Point mutations in a minibinder against an antitoxin domain protein

The target was an antitoxin Xre/MbcA/ParS-like toxin-binding domain-containing protein from Bacteroidota.

Target sequence: MGKLEQYFKGEESWIKYSNLFGEDWTNSNFQLKLLEKCNGKLDIAKVIFYHLGENSLKWMDSNVPALDDLTPLECLNDEKLINRLKECLHRFP

Starting minibinder: SEKERQKEIKKLQKEHRKISDEILEVALKGGDPKKIIELFKKINEVKEELSVLQGGDKSEFSTYKINDDKDTIDLMWIAIDDLLKFLGLIN

Folding the sequences together gives this model.
């Protein structure tokens, strides 16, 4: 199986996808901590919070098989891994 | 109107959550693969409608369509399995 970043359709498509989940983002204290954990990447933070809610911060520190056992936090270190994280989130039910 | 559009977006977001929860519940109960594939088709339709309401188009979600591609089906199962493990519902 290839790495998820191979399926990434580009930043424009990702931003439009991330906007599907902005309704619940109210800048709560929890959400601002999540945003900081995501290195200020609001698009990523919104999608994580929508799918995982109060589990979002724990997920950021968890080894994720679909990320090749990297943590979401570790994926923020370069563009290829950011695309892997975005595609992982894109595939959540 | 903008109010009507926002009401429809909220309705579809609730529908998305409902279908997402059902996918996880069916998978947890040793679910029928055909049922889960059917639910994924429904959830992708909801995401497509949400995209159109927010100024996108349906072609942006072509990778979400359940198709004959084995890799797409495998990635769907990986996402479900990863989420269930993270939530502590399976090992």
């Amino acid at each position: 199986m290839g790495k998820l970043e191979q399926y990434f359709k580009g930043e424009e498509s990702w931003i439009k996808y991330s906007n599907l989940f902005g309704e619940d983002w109210t800048n709560s204290n929890f959400q601002l901590k999540l945003l900081e954990k995501c290195n200020g990447k609001l698009d990523i933070a919104k999608v994580i919070f929508y799918h995982l809610g109060e589990n979002s911060l724990k997920w950021m520190d968890s080894n994720v098989p679909a990320l090749d056992d990297l943590t979401p936090l570790e994926c923020l270190n370069d563009e290829k891994l950011i695309n892997r994280l975005k595609e992982c989130l894109h595939r959540f039910p | 109107s903008e109010k009507e559009r926002q009401k429809e977006i909220k309705k579809l977001q609730k529908e998305h959550r409902k279908i997402s929860d059902e996918i996880l519940e069916v998978a947890l109960k040793g679910g029928d693969p055909k049922k889960i594939i059917e639910l994924f088709k429904k959830i992708n339709e909801v995401k497509e409608e949400l995209s159109v309401l927010q100024g996108g188009d349906k072609s942006e979600f072509s990778t979400y369509k359940i198709n004959d591609d084995k890799d797409t089906i495998d990635l769907m199962w990986i996402a479900i399995d990863d989420l269930l493990k993270f939530l502590g519902l399976i090992n």

Nothing here was measured: every structure and every outcome was computed.

The first mutant combined K10S, H16F and S20W in helix 1. Binder Lys10 had formed a salt bridge with target Glu23, His16 had hydrogen-bonded to target Tyr50, and Ser20 to the backbone of target Pro93. Predicted binding was about unchanged, so the start remained the incumbent. In a shifted pose, Phe16 lay against target Phe21, Tyr50 and Pro93, and Trp20 against His51 and Pro93, perhaps offsetting the lost polar contacts.

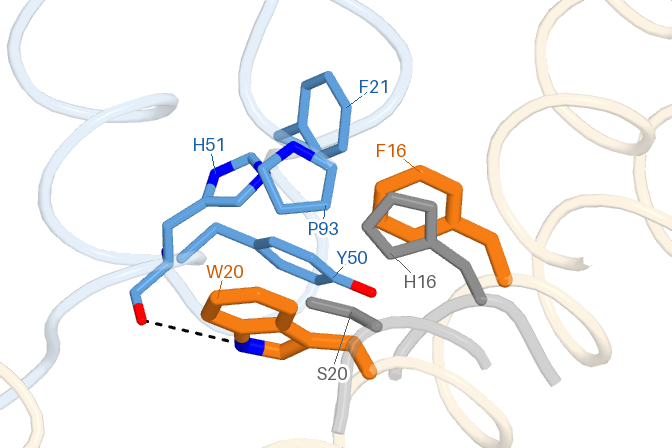
H16F and S20W, with old side chains in gray, new ones in orange, and target Phe21, Tyr50, His51 and Pro93 in blue. Each close-up shows one of several predicted models, with close polar atoms joined by dashes; a bond that most other predictions lack is treated as absent in the text.

I23N replaced a helix 1 isoleucine that rested on target Pro93. The mutant scored below the incumbent. It could not be placed reliably on the target, but a polar amide is plausibly a poor partner for the proline ring.

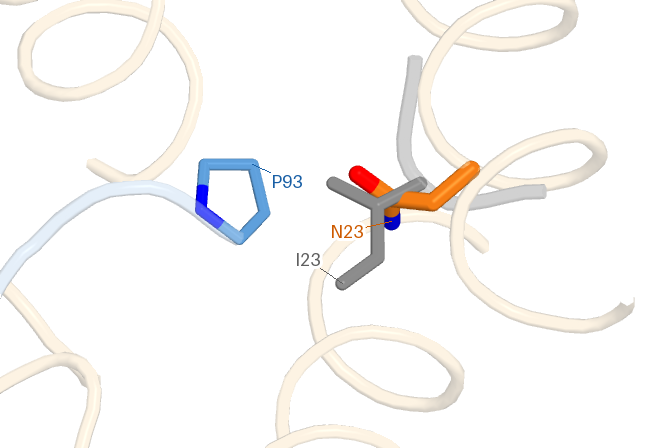
I23N, overlaid on the earlier pose, with target Pro93.

Next door, L24V shortened a leucine that only grazed target Pro93. Predicted affinity held steady. Val24 made no lasting contact, suggesting that this position contributed little.

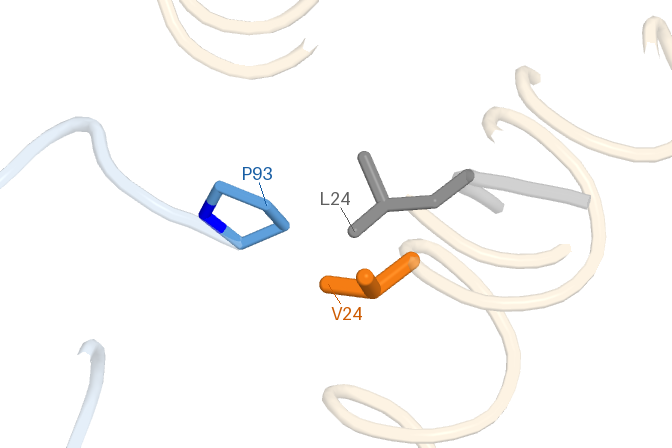
L24V with target Pro93.

Y64Q in the binder's loop came with D82L in helix 3. Tyr64 had packed against and hydrogen-bonded to target His90, while Asp82 had touched target Pro65 and bonded to the Ala66 backbone. This was a poorer predicted binder. With no trustworthy pose, the cause remained unclear.

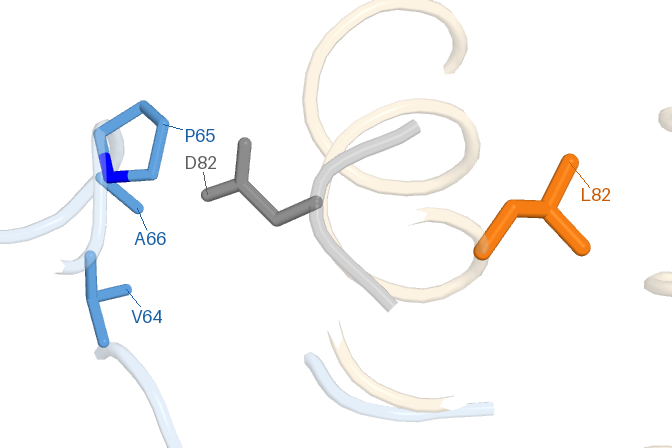
D82L, overlaid on the earlier pose, with target Val64, Pro65 and Ala66.

R17W and F86Q changed a helix 1 arginine bonded to the backbone of target Tyr50 and a helix 3 phenylalanine lying across target Leu52, Asn55, Lys58, Trp59 and Ser62. Predicted affinity decreased. Trp17 leaned on Tyr50 without the hydrogen bond, and Gln86 kept Trp59 while bonding to target Ser62 and Asn63. These new contacts apparently did not repay what was lost.

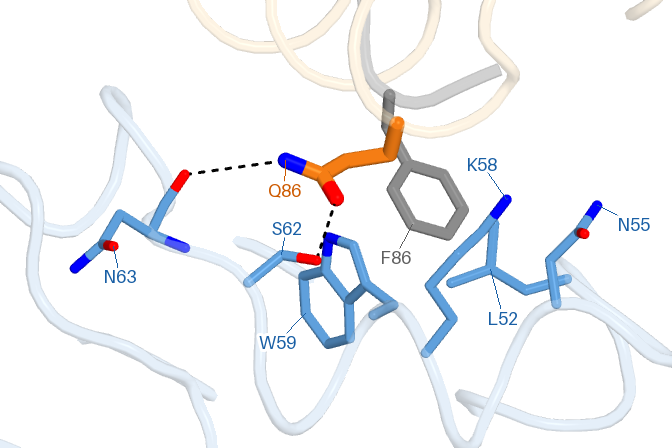
F86Q with target Leu52, Asn55, Lys58, Trp59, Ser62 and Asn63.

In helix 2, Q54N trimmed a glutamine that lay against target Leu20. The mutant scored level with the incumbent. Asn54 scarcely reached Leu20, so that contact seemed dispensable.

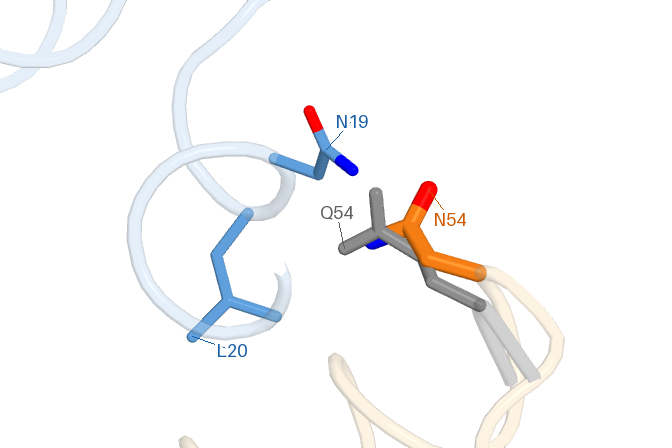
Q54N with target Asn19 and Leu20.

R17F was paired with F40V, altering the arginine bonded to target Tyr50 and a helix 2 ring that sat on target Pro93. The pair was predicted to bind worse, and its pose was uncertain. Phenylalanine cannot donate arginine's hydrogen bond and valine has less reach than the ring it replaced, so either could have been responsible.

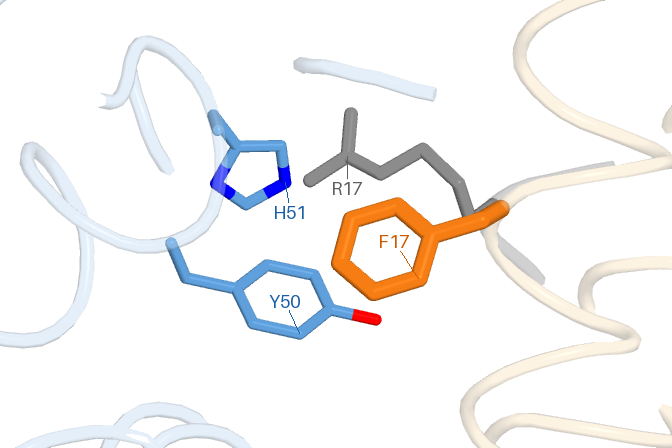
R17F with target Tyr50 and His51.

Y64N, D82Y and L87V replaced the binder's partners for target His90 and for Pro65 and Ala66, plus a helix 3 leucine that brushed target Asn55. This mutant was inferior by the score. No dependable pose emerged to explain why, though losing the Tyr64 ring and adding bulk at 82 were both candidates.

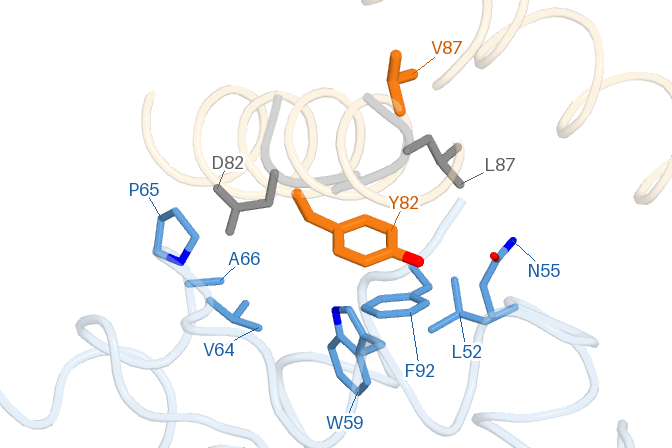
D82Y and L87V with target Leu52, Asn55, Trp59, Val64, Pro65, Ala66 and Phe92.

Y64E and F86K put charges in place of the rings that met target His90 and the patch around target Trp59. The mutant scored below the incumbent. Glu64 found no stable partner, Lys86 retained only Trp59, and binder Asp82 let go of target Pro65 and Ala66. Flexible charged side chains probably substituted poorly for the rings' packing.

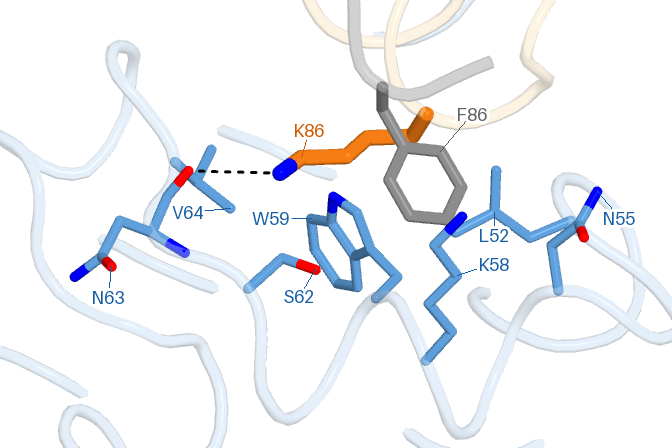
F86K with target Leu52, Asn55, Lys58, Trp59, Ser62, Asn63 and Val64.

F86A, on its own, removed the ring that spanned target Leu52, Asn55, Lys58, Trp59 and Ser62. It was predicted to bind far better and became the incumbent. Ala86 still touched Leu52 and Trp59, binder Leu87 now reached Leu52, and binder Lys47 bonded to the backbone of target His90. For all its contacts, the phenylalanine may have propped helix 3 away from a surface that a methyl group let it settle onto. Glutamine and lysine, both longer and polar, would not have offered that fit.

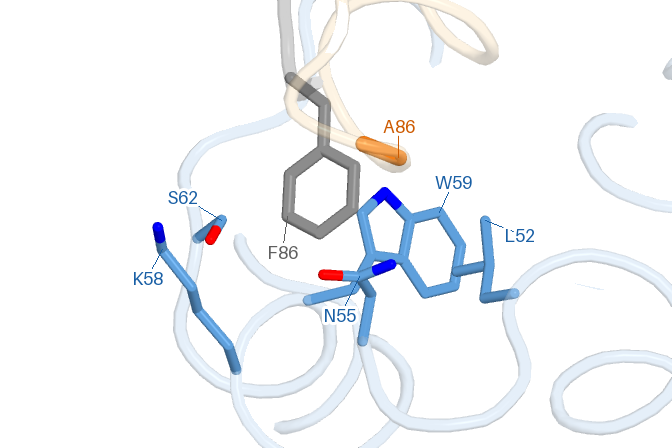
F86A with target Leu52, Asn55, Lys58, Trp59 and Ser62.

On this background, I78Y and D82I changed two helix 3 residues, both touching target Ala66 and the aspartate also Pro65. Predicted affinity decreased. Tyr78 covered Pro65 and Ala66, and Ile82 met target Val64, Ala66 and Phe92, but the hydrogen bonds from binder positions 82 and 47 disappeared. The added bulk may have disturbed the seating of the helix.

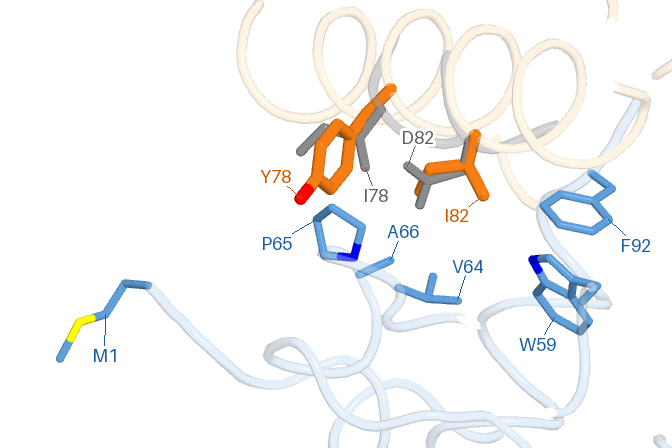
D82I and I78Y with target Met1, Trp59, Val64, Pro65, Ala66 and Phe92.

H16Q and A86L replaced the histidine that packed against and bonded to target Tyr50 and the alanine on target Leu52 and Trp59. The result was a far poorer predicted binder. Gln16 only skimmed its neighbours, Leu86 spread to target Asn55 and Lys58, and binder Ile23 lost target Pro93. Renewed crowding at 86 would fit the earlier results, although the missing ring at 16 may have mattered too.

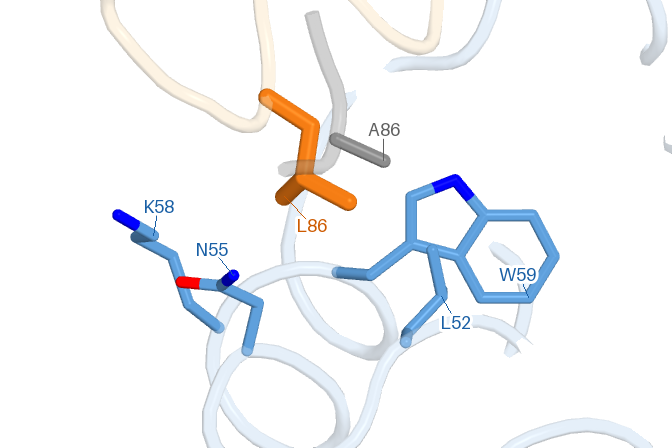
A86L with target Leu52, Asn55, Lys58 and Trp59.

K47L in helix 2 accompanied F61W and T63Q in the loop. Lys47 and Phe61 had each contacted target Tyr17 and His90, and Thr63 had lightly touched target Arg91. The score hardly moved. Leu47 made little contact, while Trp61 added target Leu20 and Gln63 found target Lys9, so gains and losses may have cancelled.

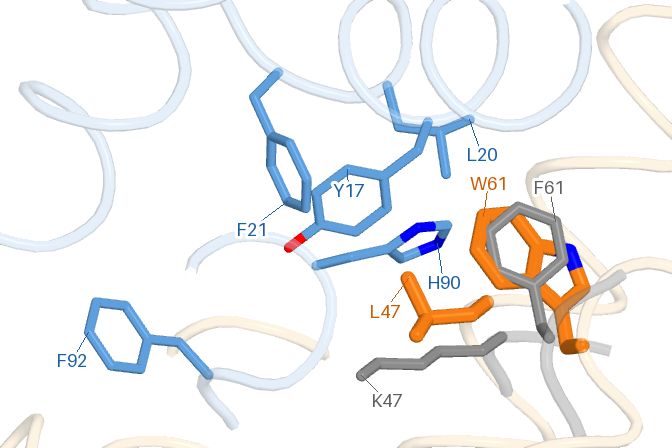
F61W and K47L with target Tyr17, Leu20, Phe21, His90 and Phe92.

Q54D, G55A and D74L altered the glutamine on target Leu20, a loop glycine close to target Lys16, and a helix 3 aspartate that by now had no steady partner. The mutant was predicted to bind worse. Asp54 kept Leu20 and Leu74 reached target Met1, but binder Phe61 lost target His90 and Asp82 lost target Pro65. A charge against leucine, or a stiffer loop, could have been the cost.

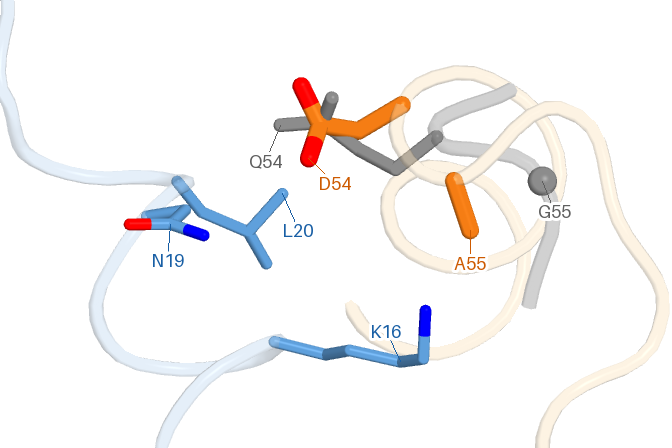
Q54D and G55A, with the old binder overlaid on the new pose, beside target Lys16, Asn19 and Leu20.

I43L, S59D and D82G changed a helix 2 residue on target Pro93, a loop serine just within reach of target Lys9, and the aspartate on target Pro65 and Ala66. This mutant scored above the incumbent and replaced it, carrying all three mutations forward. Leu43 stayed on Pro93, Gly82 merely brushed target Phe92, and binder Lys47 and Phe61 picked up target Leu20. Removing the side chain at 82 may have eased the fit, consistent with the setbacks involving larger residues there, but no mutant isolated it.

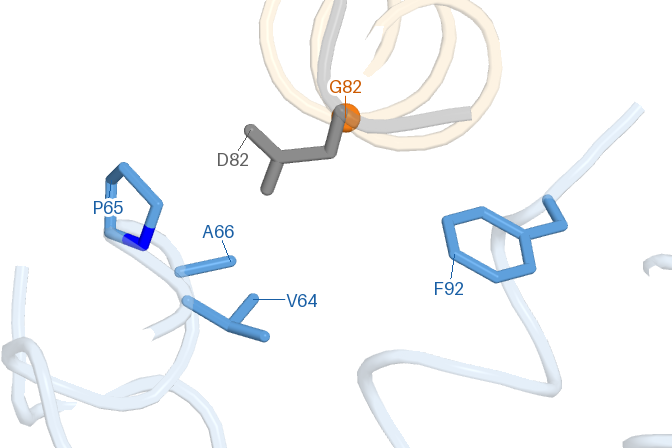
D82G with target Val64, Pro65, Ala66 and Phe92.

Q13V in helix 1 came with T63S. Gln13 had bonded to the backbone of target Leu20 and touched Glu23, while Thr63 now rested on target Lys9. Predicted affinity increased, and both mutations joined the incumbent. Val13 tucked against target Phe21 and Tyr50, and Ser63 hydrogen-bonded to target His90 and, through its own backbone, to Arg91. Nonpolar packing against the two rings, a better anchored loop, or both could explain the gain.

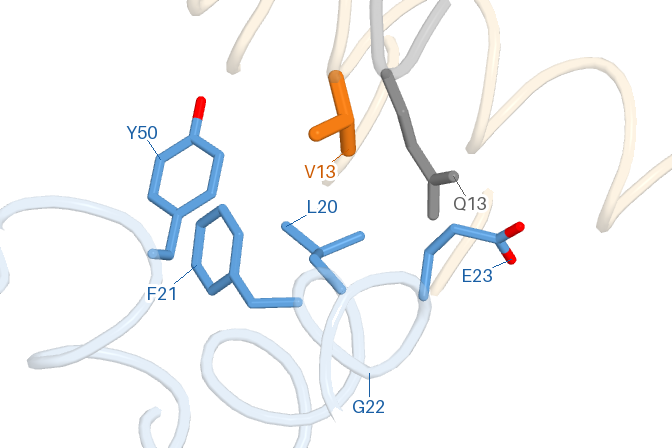
Q13V with target Leu20, Phe21, Gly22, Glu23 and Tyr50.

D59T changed a loop residue whose backbone bonded to target Lys9. Predicted binding was essentially the same, and the incumbent stayed. Thr59 kept the bond, presumably because it did not depend on the side chain.

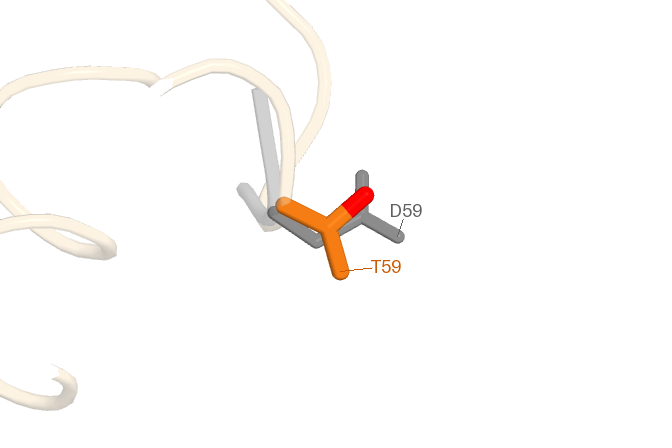
D59T, with no target residue near enough to be drawn.

The best design overall carried Q13V, I43L, S59D, T63S, D82G and F86A. It was predicted to bind far better than the start, with a confidently modelled interface.

Final sequence: SEKERQKEIKKLVKEHRKISDEILEVALKGGDPKKIIELFKKLNEVKEELSVLQGGDKDEFSSYKINDDKDTIDLMWIAIDGLLKALGLIN

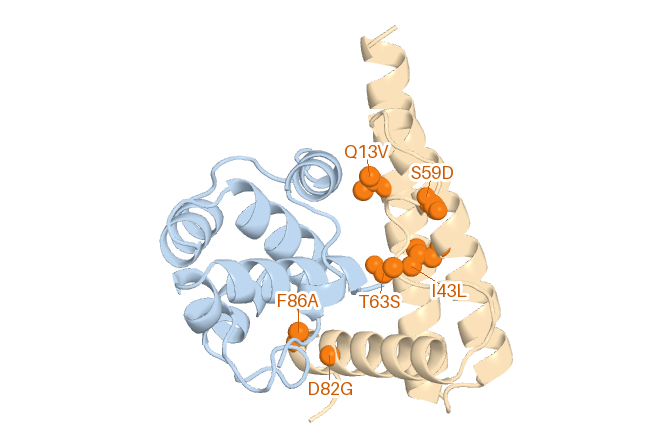
The final complex, with the target in pale blue, the binder in pale orange, and side chains that differ from the start as orange spheres.

The predictions favored, most clearly, a small nonpolar residue at binder position 86, facing target Leu52 and Trp59. They also favored a hydrophobic cradle for target Pro93, formed by binder Ile23, Phe40, Leu43 and Leu83, although only Ile23 was tested alone. Around target Phe21 and Tyr50, the preferred binder had valine at 13, a ring at 16 and a hydrogen-bonding arginine at 17. In its loop, Phe61 covered target Tyr17 and Leu20, while Ser63 and Tyr64 held the target's His90 and Arg91 segment. Binder positions 24, 54 and 59 tolerated modest changes.

The predictions argued against a polar residue at 23 and a large one at 86. Less certainly, since these mutations always came with others, they also argued against bulk at 82, an aromatic residue at 17, and replacing Tyr64 with a smaller polar or charged side chain.